User: Which surface of this MEKHLA domain-containing protein from Actinomycetes does the 68-residue minibinder cover?

Target: MYDSEFLALLVGSYRRLTGESMIPKSVRADVDMAHWLYHEAPFGILVHDTSPEPRFVYANRAAQSFFECGRDDMVGMTSAMSAPEGNREARREFMDGVTKHGYRTGYTGIRRALTGRLFWIEDVTVWNLVDEAATVHGQAALIPRVRPA

Starting binder: SWIEDIAEWLREQNPRLADEFEARFAEDPTEEGFEEAALELFEKYGDSDDPNTRLVATLLLPAARPGF

This is the structural model for those sequences.
Amino acid sequence: MYDSEFLALLVGSYRRLTGESMIPKSVRADVDMAHWLYHEAPFGILVHDTSPEPRFVYANRAAQSFFECGRDDMVGMTSAMSAPEGNREARREFMDGVTKHGYRTGYTGIRRALTGRLFWIEDVTVWNLVDEAATVHGQAALIPRVRPA
Amino acid sequence: SWIEDIAEWLREQNPRLADEFEARFAEDPTEEGFEEAALELFEKYGDSDDPNTRLVATLLLPAARPGF
């Protein structure tokens, strides 16, 4: 079920931070954007909350496909469960940039699907979901492509 | 190091939080100690009435404990 306030936050925070829309220009302005992002977008979208052990609160169909799991498997899962230990320092250095600048692009790293299969995520953008009142709701990742490990 | 870089950022954003963070981190100057210091600040100030204090304490935790 899409929450219009959540989707407005997702799209709005991306635009406020990067200066660009996360929606490709080829997408018609009259589409149902919440539907398009969830069902049609060719890129993965993952969002986790601000709890000390962050949990995924949103994963679109592309992200579910990349991680080989359904929505109910992914939403509520702790986000740390998907990352292999071996890329920890590079991941922390990337996240340093997200903290300092609100977003960062170009992350490439190995992830583990729910089935155990390793795969690469490439050219990932991570941004903070900060609303216009400066309240932080979580972090989002946009995953444009993956490849086998 | 990313620890030093985030600590410098914290000092720039909120000097009083930085003082508290550094005092707690000094008790255990490891990656785990950094995570614990960040967690403690978030527990203490994540609901702060001061918008900057609340924002900075919240942003600090995923730097120490990435969700992605």
């Amino acid at each position: 079920m899409y929450d219009s306030e959540f989707l407005a936050l997702l799209v709005g925070s991306y635009r406020r931070l990067t200066g660009e829309s996360m929606i490709p220009k080829s997408v018609r302005a009259d589409v149902d954007m919440a539907h398009w992002l969830y069902h049609e977008a060719p890129f993965g979208i993952l969002v986790h909350d601000t709890s000390p052990e962050p949990r995924f609160v949103y994963a679109n169909r592309a992200a579910q496909s990349f991680f080989e799991c359904g929505r109910d498997d992914m939403v509520g899962m702790t986000s740390a469960m998907s990352a292999p230990e071996g890329n920890r320092e590079a991941r922390r250095e990337f996240m340093d940039g997200v903290t300092k600048h609100g977003y960062r692009t170009g992350y490439t790293g190995i992830r583990r699907a729910l089935t155990g299969r390793l795969f690469w995520i490439e050219d990932v953008t991570v941004w903070n979901l900060v609303d216009e009142a400066a309240t932080v709701h979580g972090q989002a990742a946009l995953i444009p492509r993956v490849r086998p490990a | 190091s990313w620890i030093e870089d985030i600590a410098e950022w914290l000092r720039e954003q909120n000097p009083r939080l930085a003082d508290e963070f550094e005092a707690r981190f000094a008790e255990d100057p490891t990656e785990e100690g950094f995570e614990e210091a960040a967690l403690e600040l978030f527990e203490k100030y994540g609901d702060s009435d001061d918008p900057n204090t609340r924002l900075v304490a919240t942003l600090l935790l995923p730097a120490a404990r990435p969700g992605f």

Model: It covers a helical face around the target's R92, M95, D96 and T99, neighbouring strands carrying L46, H48, V126, Q139 and A141, and loops bearing P52 and V136. The binder's helix 1 lies against the helical face, helices 3 and 4 meet the loops, and its C-terminal F68 reaches the strands. All structures and binding changes here come from computation, not measurement.

User: With that design as the baseline, what do P62L, R65I and F68Q do together?

Model: This variant scores far below the baseline. In the starting binder, P62 rests on the target's Q139, R65 hydrogen-bonds to the target's P52 backbone, and F68 fills a largely hydrophobic pocket including L46, F56, M95 and V126. Polar glutamine may suit that pocket poorly, but the variant has no reliable pose, and the mutations cannot be judged separately.

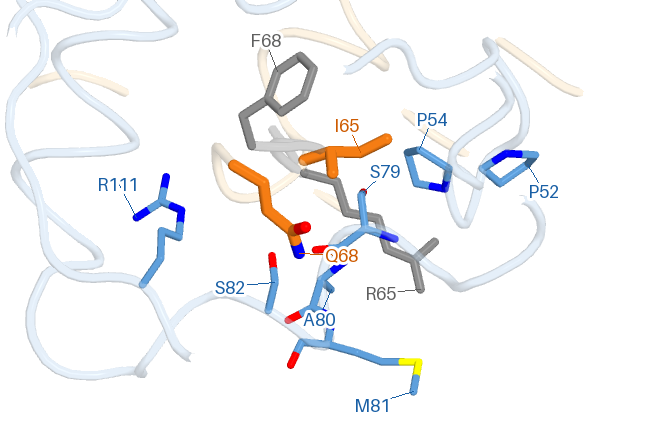
F68Q and R65I, laid onto the earlier design's pose near target P52, M81 and R111, with old side chains gray, new ones orange and target residues blue. Only one of the repeated predictions is pictured each time, with dashes for its possible hydrogen bonds; the text goes by what most predictions agree on, which may be fewer bonds.

User: What about L61F, R65Q and F68L?

Model: Computed binding drops sharply. The binder's L61 and R65 normally meet the target's P52, and both change while F68 loses its ring. Leucine is hydrophobic but may fill the pocket less well, though the uncertain pose leaves that a guess.

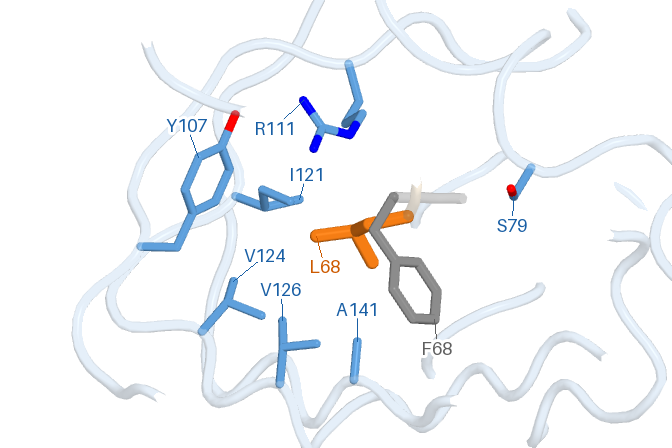
F68L with target R111, V126 and A141.

User: How does L55A fare?

Model: It is predicted to stabilize the complex and becomes the baseline. Leucine and alanine alike only graze the target's A134 and V136, so the larger side chain seems dispensable. Elsewhere, binder W2 picks up target E93 while binder A63 leaves target T99. These shifts do not clearly explain the gain.

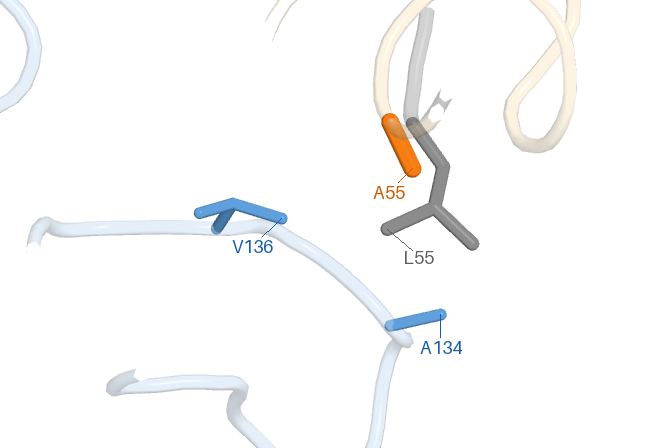
L55A beside target A134 and V136.

User: And F68S on its own?

Model: It is expected to hurt badly. Phenylalanine spans the target's pocket, from L46 and F56 to V126 and A141, whereas the serine variant cannot be placed with confidence. This single mutation isolates position 68, and suggests that a small polar side chain cannot replace the buried ring.

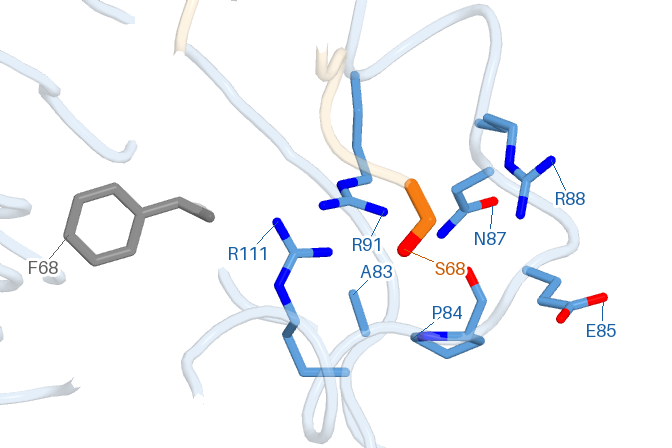
F68S, laid onto the earlier design's pose, near target R88, R91 and R111.

User: What happens with F42T, R65L and F68Y?

Model: The combination is computed to be highly unfavorable. Binder F42 loses the ring that lies against target P52, R65 loses its hydrogen-bonding side chain, and F68 gains a hydroxyl that may be awkward to bury. With no dependable pose, any of these could be responsible.

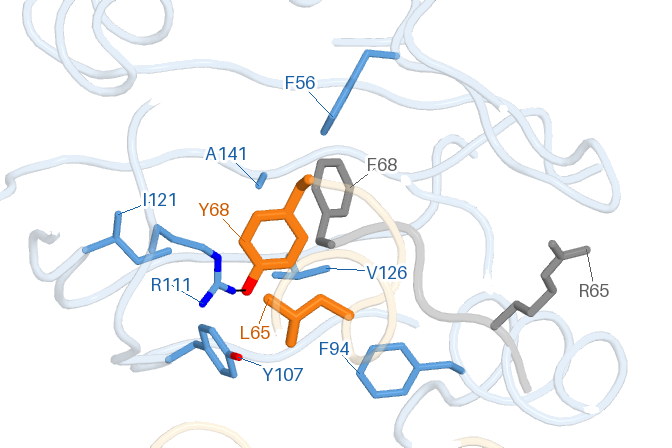
F68Y and R65L with target F56, R111 and V126.

User: What does L39A do?

Model: Computed binding goes down steeply. L39, on the binder's helix 3, sits against the target's P52, whose ring offers a nonpolar surface. Alanine probably falls short of it or weakens the binder's own core; the pose is too uncertain to tell which.

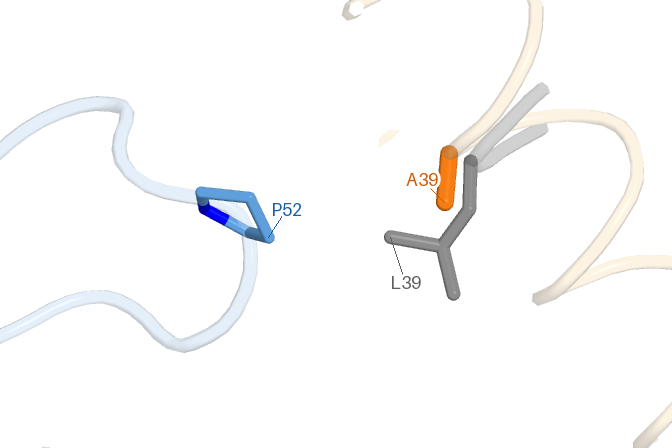
L39A next to target P52.

User: How about I6R, F42Y and T58Q?

Model: They are predicted to destabilize the complex greatly, and no clear pose emerges. In the baseline, I6 touches the target's D96 and T99, F42 its P52, and T58 its T50 and V136. Longer, more polar side chains may crowd these sites, even though arginine could in principle pair with D96.

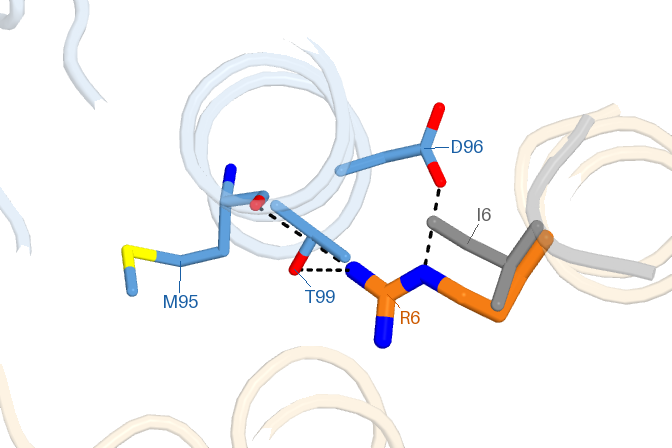
I6R near target M95, D96 and T99.

User: What comes of D5L, A64F and F68L?

Model: The variant falls far below the baseline in score, and its placement is unresolved. Replacing binder D5 removes a like charge near target D96, but also a salt bridge to K100. A64F adds bulk where the binder's backbone bonds to target R92, and F68L removes the pocket's aromatic ring. Their separate effects are unknown.

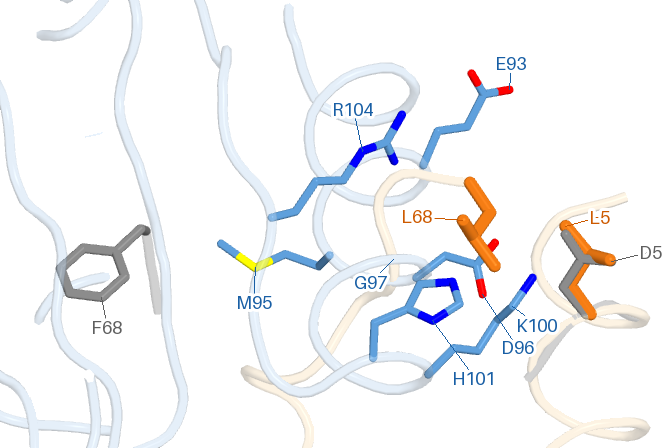
F68L and D5L, laid onto the earlier design's pose, near target M95, D96 and K100.

User: And L61T alone?

Model: That mutation is computed to be strongly unfavorable. Binder L61 leans on the target's P52 from helix 4. Threonine is shorter, more polar and less suited to a helix, so packing or helix stability may suffer, though there is no trustworthy pose to check.

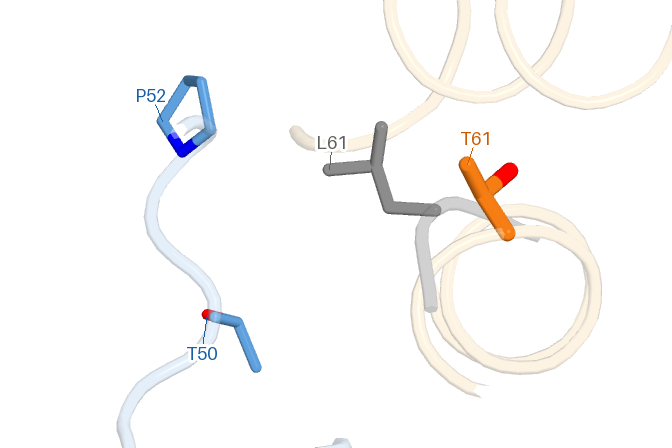
L61T by target T50 and P52.

User: What about E36R, A37V and P62L?

Model: Computed binding goes up, and all three mutations join L55A in the baseline. Binder positions 36 and 37 have no lasting target contact before or after, and L62 meets target Q139 as proline did. Elsewhere, binder R54 gains hydrogen bonds to the target's T135 and A133 backbone, and the binder's A63 backbone bonds to R92, while W2 and D5 lose some packing. Removing proline may let helix 4 settle better, but this variant does not isolate that effect.

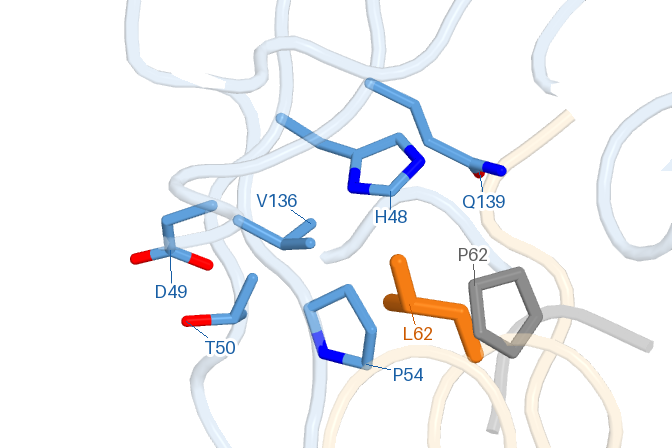
P62L with target T50, V136 and Q139.

User: How do P51N, L59W and A63L fare?

Model: They are expected to hurt a great deal. Binder P51 only brushes the target's A133 and A134, but L59 lies against its V136 and A63 is close to its R92. Tryptophan and leucine may be too bulky there, a tentative reading since the binder's position becomes uncertain.

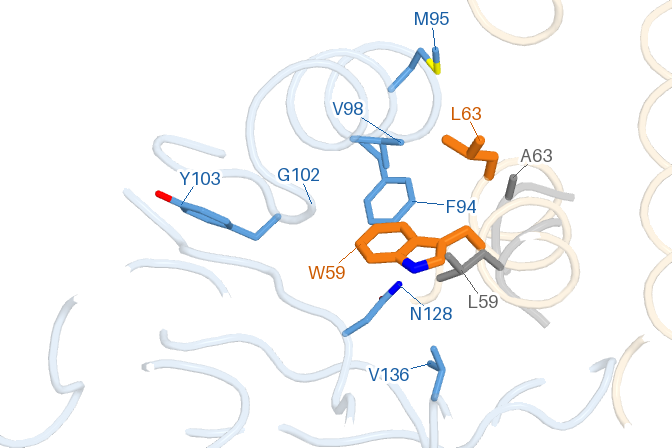
L59W and A63L near target M95, N128 and V136.

User: And L59F, A63G and F68S?

Model: This set is predicted to destabilize the complex severely, leaving no credible pose. F68S was already very costly alone in an earlier baseline and could be enough to explain it. That obscures any effect of a ring beside target V136 or a flexible glycine near target R92.

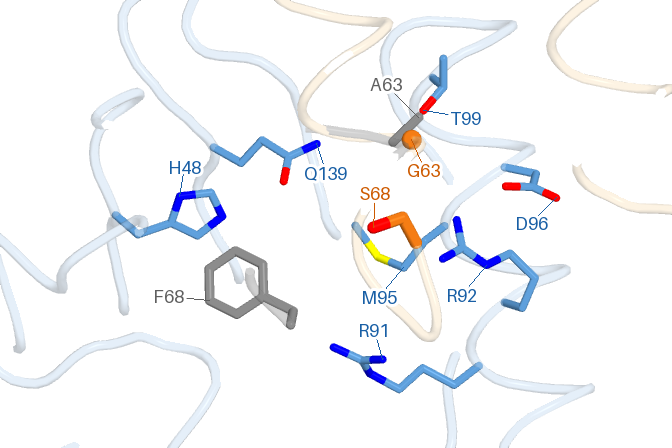
F68S and A63G, laid onto the earlier design's pose, near target H48, R92 and M95.

User: What do E31D, P51A and L62E do?

Model: Computed binding stays about level, so the baseline stands. The shorter D31 loses the salt bridge to target R88, A51 remains peripheral, and E62 still meets target Q139. Binder F42 and F68 gain packing on target P52 and M81 respectively, while R54 and G67 each lose a hydrogen bond. Gains may offset losses, and position 62 appears to tolerate a charge.

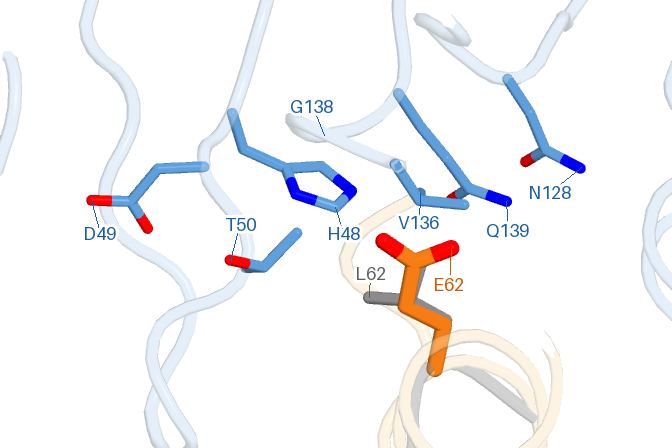
L62E among target H48, T50 and Q139.

User: What about R54K, P66N and F68Y?

Model: This variant scores below the baseline. K54 loses arginine's hydrogen bonds to target A133 and T135, and N66 trades a backbone bond to target R91 for packing on R92. Y68 keeps its backbone bonds to target R91 and R111 but loses contact with L46, F56, A140 and A141. The hydroxyl may keep the ring from seating fully, although the other mutations could contribute to the decline.

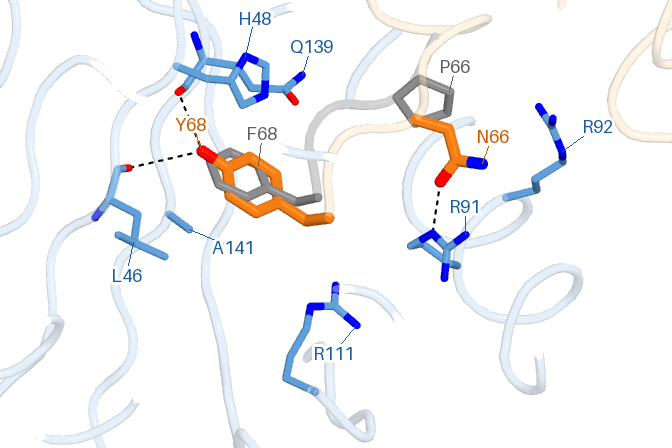
F68Y and P66N with target L46, R91, R92 and R111.

User: How does the binder respond to I6V, R65K and G67S?

Model: Its computed binding goes down. The smaller V6 loses target T99 and hardly reaches D96. K65 keeps a salt bridge to target E53 but not arginine's hydrogen bond to the P52 backbone. S67 bonds to target H48 in place of glycine's backbone bond to S79. The new contacts apparently fail to repay the losses.

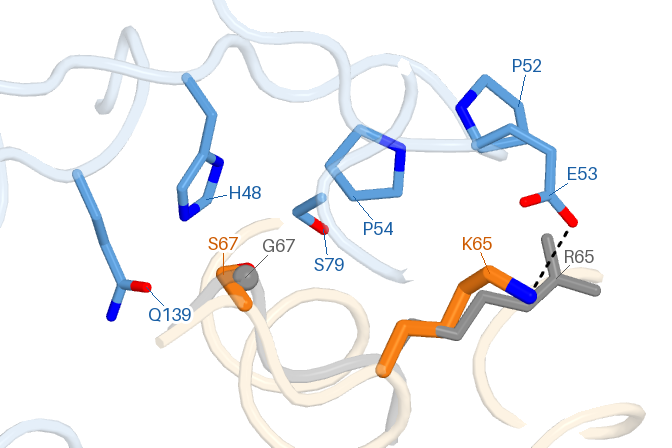
R65K and G67S near target H48, P52, E53 and S79.

User: And L59G, R65Y and F68V?

Model: Together they are computed to be very unfavorable. G59 gives up target V136. Y65 touches target P54 and makes a backbone bond to H48, but loses P52 and E53. V68 retains the backbone bonds to target R91 and R111, yet its packing shrinks to A141. Those bonds seem insufficient when so much side-chain contact disappears.

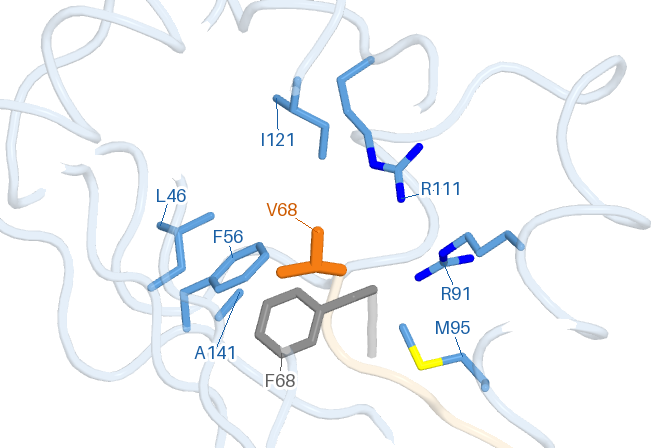
F68V with target L46, F56, R111 and A141.

User: What does D49E change?

Model: It is predicted to be roughly neutral and is not kept. Both acids sit in a binder loop with no persistent target contact, which fits the result. Binder L62 picks up target T50 without evident benefit.

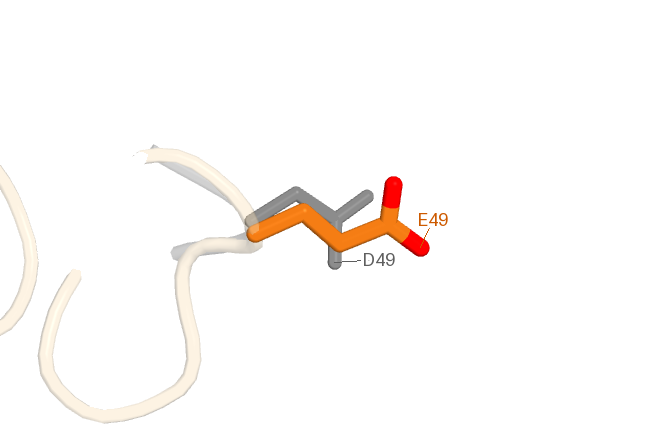
D49E, with no target residue close enough to be drawn.

User: What about W9T, R54N and R65N?

Model: The variant scores far below the baseline. T9 keeps target K100 but loses T99, and binder I6 also comes away from the target's helix. N54 loses the bonds to target A133 and T135. N65 still bonds to the target's P52 backbone but lacks the packing and the E53 salt bridge. The shorter side chains probably lack reach, and small gains elsewhere do not compensate.

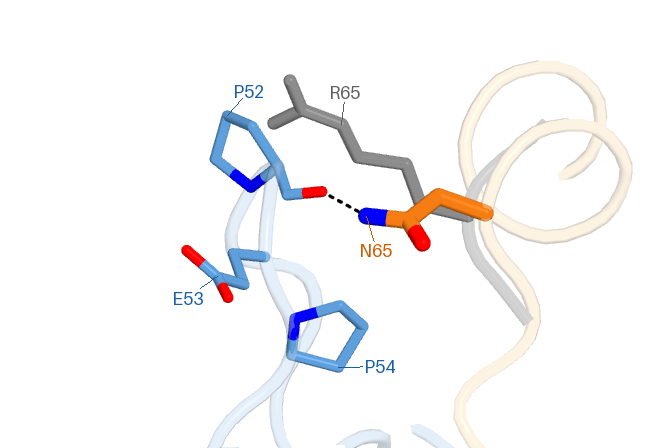
R65N beside target P52, E53 and P54.

User: How do S1D, A7L and L62T fare?

Model: They are expected to help and enter the baseline. Binder positions 1 and 7 make no stable target contact in either form, and T62 meets target Q139 as leucine did. Binder F42 regains target P52 and F68 adds M81 and M95, while G67 loses its bond to target S79. Aspartate may cap helix 1 and the pocket may be better filled, but no single mutation can be credited.

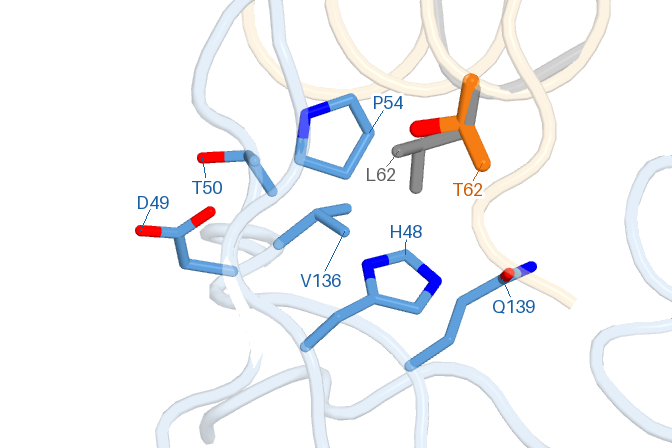
L62T with target H48, T50 and Q139.

User: Which design is best overall, and what does this target want from a binder?

Model: The best is that last variant, which scores far above the start and has a confidently predicted interface. It carries S1D, A7L, E36R, A37V, L55A and P62T, the last by way of leucine.

Final binder: DWIEDILEWLREQNPRLADEFEARFAEDPTEEGFERVALELFEKYGDSDDPNTRAVATLLLTAARPGF

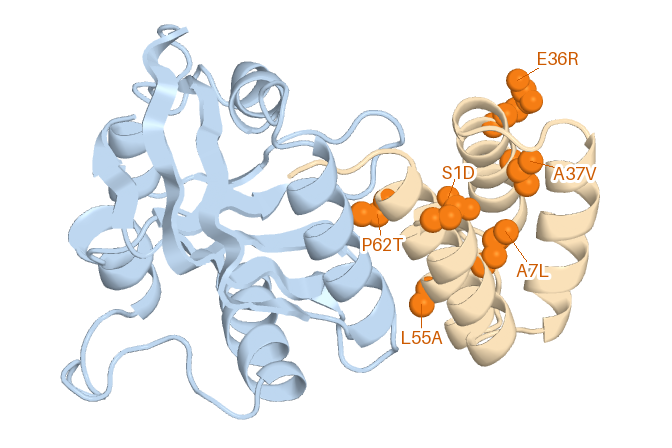
The final complex, with the target pale blue, the binder pale orange and side chains that differ from the start shown as orange spheres.

The predictions favor phenylalanine at binder position 68, filling the pocket lined by the target's L46, F56, M95, V126 and A141, with its backbone bonded to R91 and R111. They also favor hydrophobic cover for the target's P52 from binder L39, L61 and F42. The evidence is most direct for F68, L39 and L61, where single mutations to smaller residues are computed to be very costly.

Support for the other positions comes from combined mutations. Arginine appears to suit binder position 54, bonding to the target's A133 and T135, and position 65, engaging its P52 and E53. Binder I6 and W9 supply nonpolar bulk against the target's helix around T99, while T58 and L59 cover its V136. There is more freedom at position 55, where alanine is preferred to leucine, and at position 62, where varied side chains meet the target's Q139.

The models argue against shrinking the hydrophobic anchors or making them polar and, less directly, against replacing those arginines or adding bulk at binder positions 59, 63 and 64. Every predicted gain leaves the anchors intact and changes the residues around them.